Designing an antibody Fv against glutamyl-tRNA synthetase

This site on an Actinomycetes glutamyl-tRNA synthetase mixes lysines and arginines with exposed hydrophobic side chains. A binder has to cover the nonpolar surface while compensating the charges it takes out of water.

The target, possibly a single domain of the enzyme: MLDAALAALTSVTDWTAPLIEAALKDALIEGLALKPRKAFSPIRVAATGTTVSPPLFESLELLGRDRSMQRLRAARQLVGHA

The starting Fv: VH: QVQLQESGAEVMKPGASVKISCKATGYIFTDADIEWMKQRPGGGLEYIGEINPRNGYTYYNEKFKGKATFTADTSSNTAYMQLSSLTSEDSAVYYCARAYKLDTYWGQGTTLTVSS VL: DIELTQSPATLSVTPGDSVSLSCRASQSVSWALHWYQQKSHEPPRLLIKYASTLESGIPSRFSGSGSGTDFTLSINSVETEDFGMYFCGQDMAYPQTFGGGTKLEIK

All structures and binding outcomes here are computed predictions, not measurements. Numbering is sequential along each chain. Binder residues are marked VH or VL, and unmarked residues belong to the target.

In the starting model, R37 and K38 project from a helix. R37 forms salt bridges with VH E35, VH E50 and VL D91, and K38 with VH D33 and VH E50. CDR-H3 meets the loop from A33 to K35, while VL W31 lies against K25, I29, P36 and F40.

1. The first design combines L to F at VH position 102 and D to N at VH 103, in CDR-H3, with D to L at VL 91, in CDR-L3. It ranks far below the start, which is kept. The original residues supply, respectively, packing against A33 and L34, a backbone hydrogen bond to K35, and a salt bridge to R37. The new complex cannot be modelled reliably, so the cause remains open.

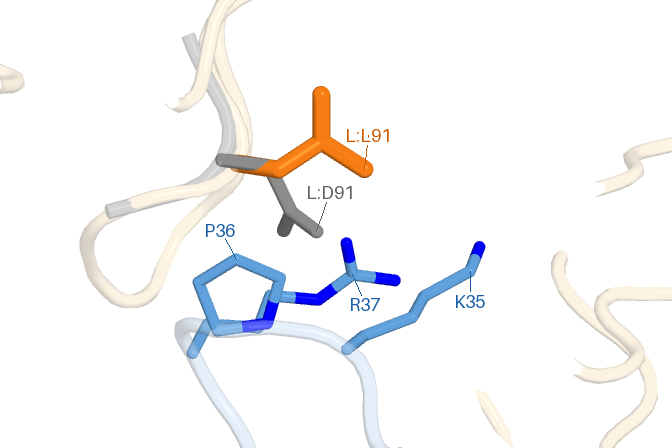
D to L at VL 91 beside K35, P36 and R37, with the old side chain gray, the new one orange and target residues blue. Dashes in these pictures mark polar contacts in a single prediction; the text goes by what most predictions agree on, which may be fewer bonds.

2. Replacing A with S at VH 99 and Y with F at VL 94 brings a predicted gain, making this the best design so far. The serine hydrogen-bonds to K35, which alanine only rested against, and the phenylalanine adds K38 to the ring's contacts with R37 and S41. K35 also exchanges its bonds to VH L102 and VH T104 for one to the VH K101 backbone. Either replacement could be responsible.

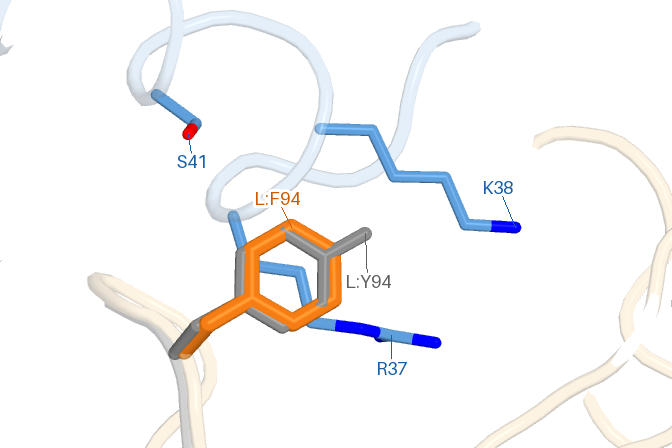
Y to F at VL 94, with R37, K38 and S41.

3. With S to P at VH 99, L to V at VH 102 and D to R at VL 91, the design ranks far worse than the best so far. No trustworthy binding pose emerges. Proline removes the hydroxyl that bonds to K35, and arginine would set a positive charge beside R37, but these are only plausible causes.

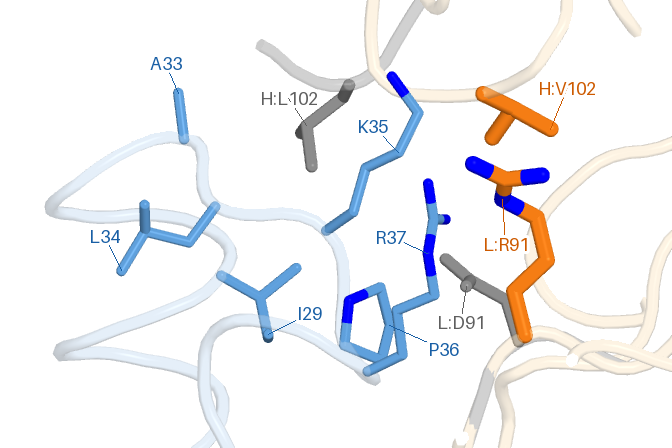
D to R at VL 91 and L to V at VH 102, laid onto the earlier pose near I29 and A33 to R37.

4. S to K at VL 30, in CDR-L1, together with F back to Y at VL 94, scores about level and is not carried forward. Serine only grazes E21 and F57, whereas lysine lies against both and forms salt bridges with E21 and E58. Either ring at VL 94 touches the same residues, and VL S28 loses contact with P55. Added salt bridges evidently need not improve a design.

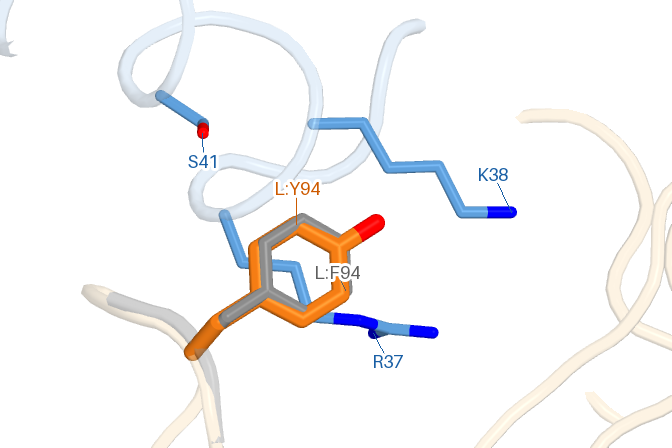
F to Y at VL 94, with R37, K38 and S41.

5. Q to R at VL 96, in CDR-L3, ranks lower and is dropped. Both side chains lie against R37, but arginine brings a like charge close to it. Repulsion probably outweighs a new hydrogen bond from VL S30 to E21, and the VL S28 contact with P55 goes too.

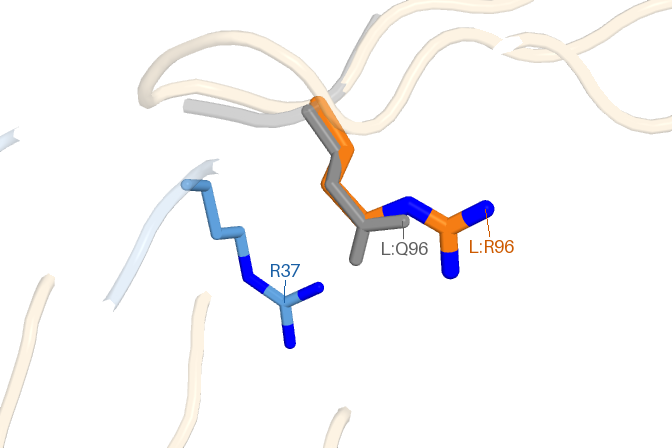
Q to R at VL 96, with R37.

6. Pairing K to W at VH 101 with M to F at VL 92 gives a large predicted loss. Phenylalanine keeps the contact with F40 and reaches F57. Tryptophan still touches A33, but the backbone bond from that position to K35 disappears, as do the VH S99 bond to K35 and the VH L102 contact with L34. A disturbed CDR-H3 may be the cost, though neither replacement is tested alone.

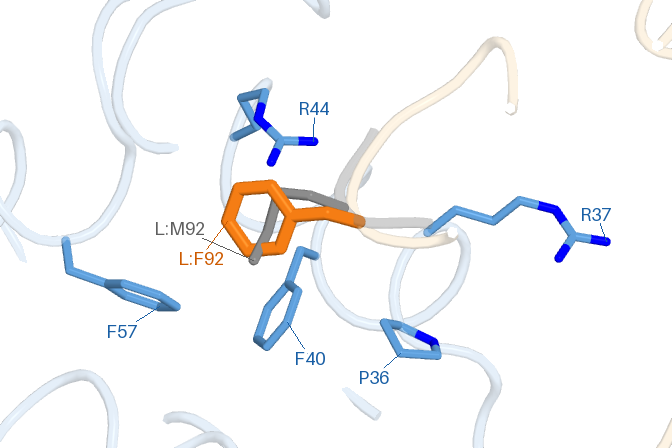
M to F at VL 92, with F40, R44 and F57 among its neighbours.

7. A to M at VL 93 scores above design 2 and becomes the best design so far. Alanine scarcely reaches R37 and R44, while methionine extends against R44, V52 and S53. VL Q27 also gains a hydrogen bond to the S53 backbone. The longer, flexible side chain seems to fill space left empty beside CDR-L3.

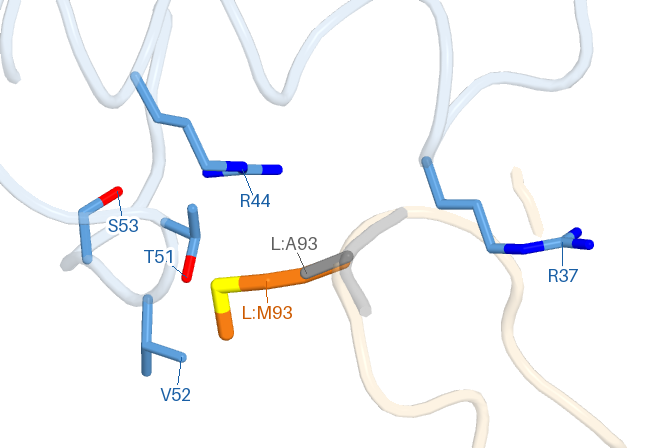
A to M at VL 93, with R37, R44 and T51 to S53.

8. D to L at VH 103 ranks worse than design 7. Aspartate bonds to K35 through its backbone, whereas leucine makes no lasting target contact. The VH K101 bond to K35, a VH S99 bond to K38 and the VH L102 contact with A33 also vanish. Aspartate may help shape the loop, or offer a favorable charge near K35.

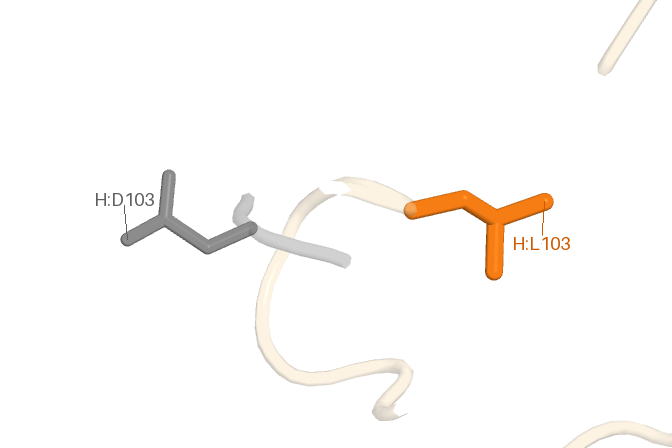
D to L at VH 103, with the old binder laid onto the new pose and no target residue near enough to draw.

9. This design takes D to E at VH 31 (CDR-H1), Y to D at VH 57 (CDR-H2) and Y to F at VL 50 (CDR-L2). It ranks higher, and all three are carried forward. Phenylalanine keeps tyrosine's contact with P36 and adds I29, a nonpolar pair suited to a ring without a hydroxyl. Neither VH position steadily touches the target before or after, though extra negative charge could complement this basic site. The credit cannot be apportioned.

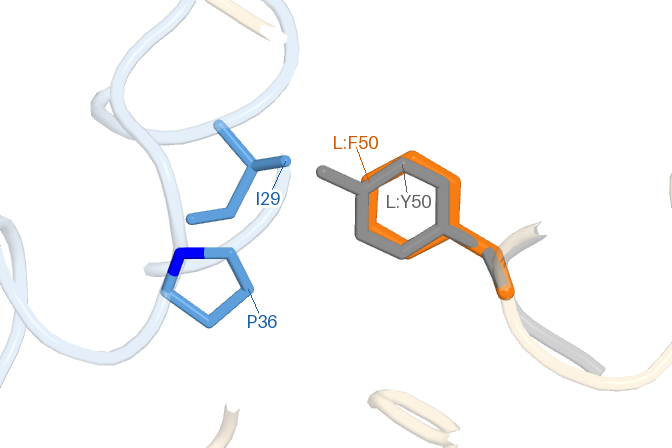
Y to F at VL 50, with I29 and P36.

10. Y to P at VH 100 and L to P at VH 102 together score far below design 9. VH 100 only brushes K35 either way, but VH 102 gives up its packing against A33 and L34. K35 loses its hydrogen bonds to VH S99, VH K101 and VH D103. Proline restricts the backbone, so the pair probably distorts the loop that presents these groups.

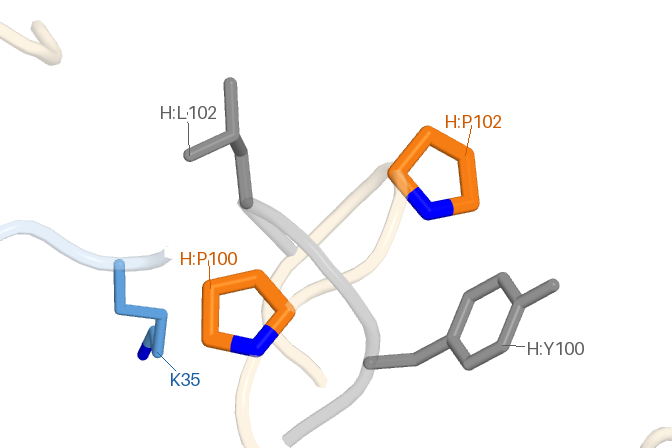
Y to P at VH 100 and L to P at VH 102 near K35, with the old binder laid onto the new pose.

11. L to Y at VH 102 with D to W at VH 103 ranks far lower. Tyrosine extends leucine's contacts to I29 and K35 and bonds backbone to backbone with A33, which tryptophan also touches. However, the backbones at VH 101 and VH 103 release K35, and VL D91 loses its salt bridge to R37. The extra packing apparently cannot repay those polar losses.

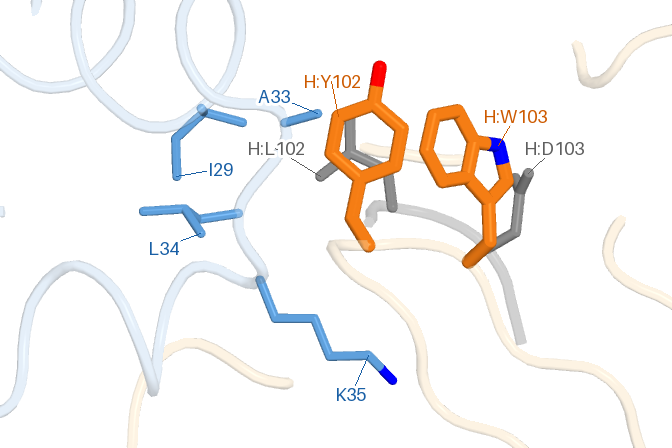
L to Y at VH 102 and D to W at VH 103, with I29, A33, L34 and K35.

12. Combining S back to A at VH 99, L to Y at VH 102 and S to R at VL 28 produces a large predicted loss. Arginine keeps the P55 contact and adds a salt bridge to E58. Tyrosine bonds to the A33 backbone but leaves L34, and K35 loses its bonds to VH 99 and VH 101 while gaining one to VH T104. The CDR-H3 changes are the likelier cause, though they are not isolated.

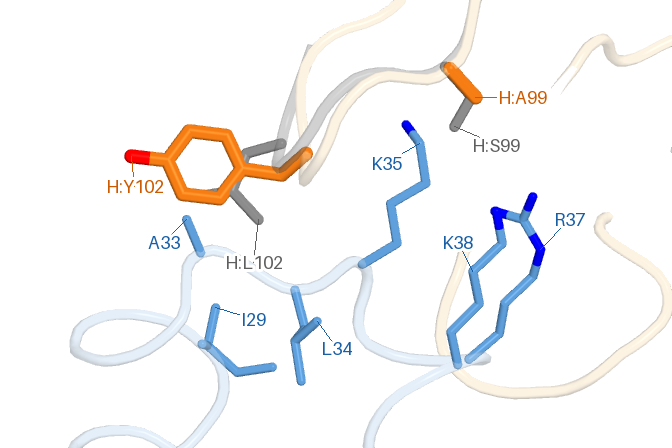
L to Y at VH 102 and S to A at VH 99, with A33, L34, K35 and nearby target residues.

13. With S to L at VL 28 and D to W at VL 91, the design ranks far worse. Leucine touches P55 just as serine does. Tryptophan keeps the backbone bond with R37 and leans on K35 and P36, but gives up aspartate's salt bridge and packing with R37, which likely matter more.

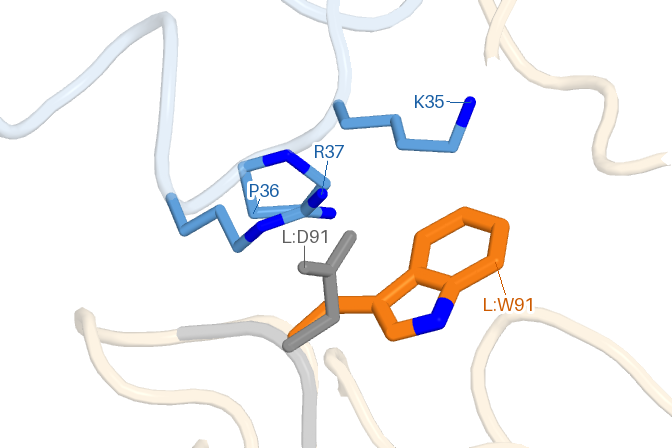
D to W at VL 91, with K35, P36 and R37.

14. On its own, D to W at VH 103 scores far below the best design so far. Tryptophan hardly meets K35, and the backbone bonds to it from VH 101 and VH 103 are gone. VH E35 gains a salt bridge to the target's K35, but VL D91 loses its own to R37. The disruption thus reaches across both chains, and this replacement could by itself account for design 11.

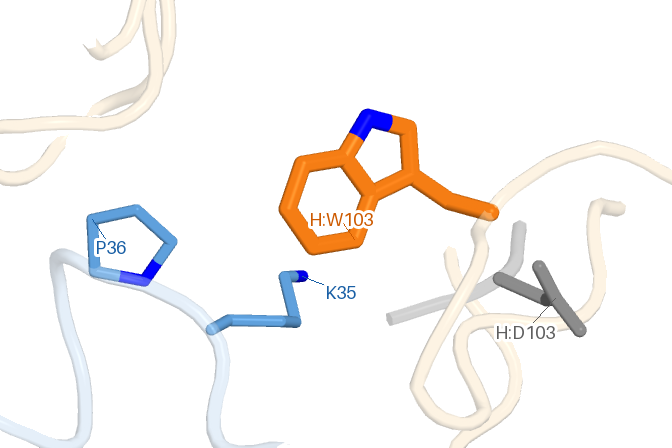
D to W at VH 103, with K35 and P36.

15. D to Y at VL 91, made alone, is a large predicted loss. The backbone bond with R37 survives, while the salt bridge and side-chain packing do not. This is the cleanest sign that a small acidic residue suits the position, and it fits the designs carrying leucine, arginine or tryptophan there.

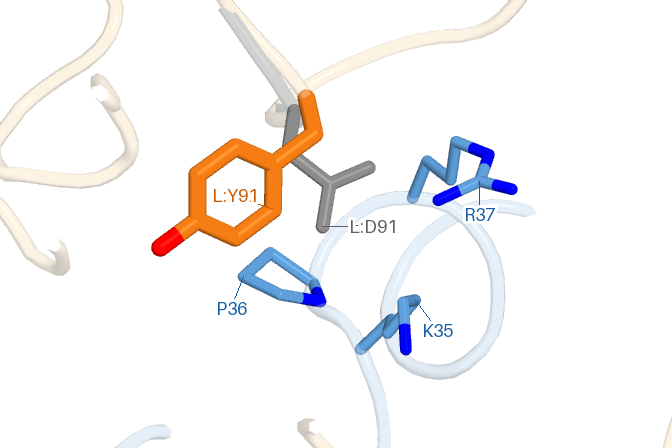
D to Y at VL 91, with K35, P36 and R37.

Design 9 is the best overall, ranking far above the start with a confidently predicted interface. It carries VH E31, VH D57, VH S99, VL F50, VL M93 and VL F94.

Its sequence: VH: QVQLQESGAEVMKPGASVKISCKATGYIFTEADIEWMKQRPGGGLEYIGEINPRNGDTYYNEKFKGKATFTADTSSNTAYMQLSSLTSEDSAVYYCARSYKLDTYWGQGTTLTVSS VL: DIELTQSPATLSVTPGDSVSLSCRASQSVSWALHWYQQKSHEPPRLLIKFASTLESGIPSRFSGSGSGTDFTLSINSVETEDFGMYFCGQDMMFPQTFGGGTKLEIK

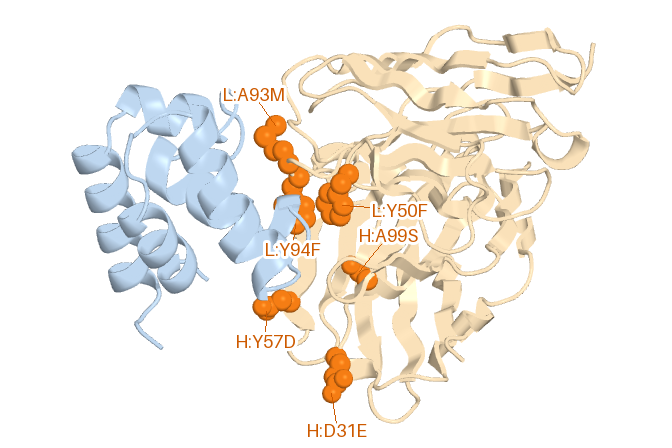
The final complex, with the target pale blue, the binder pale orange and side chains that differ from the start as orange spheres.

The predictions favor a binder that surrounds R37 and K38 with carboxylates from VH D33, VH E35, VH E50 and VL D91. They also favor a CDR-H3 that holds K35 through the VH S99 hydroxyl and the backbones of VH K101 and VH D103, with VH L102 against A33 and L34. Around this polar core, the preferred side chains are largely nonpolar: VL W31 (never varied) and VL F50 over I29 and P36, VL M92 on F40, an aromatic ring at VL 94, and methionine against R44 at VL 93, the only replacement to give a predicted gain alone. They disfavor removing the aspartate at VL 91 or VH 103, placing positive charge beside R37, and introducing prolines or large aromatics into CDR-H3, even when a design gains contacts elsewhere.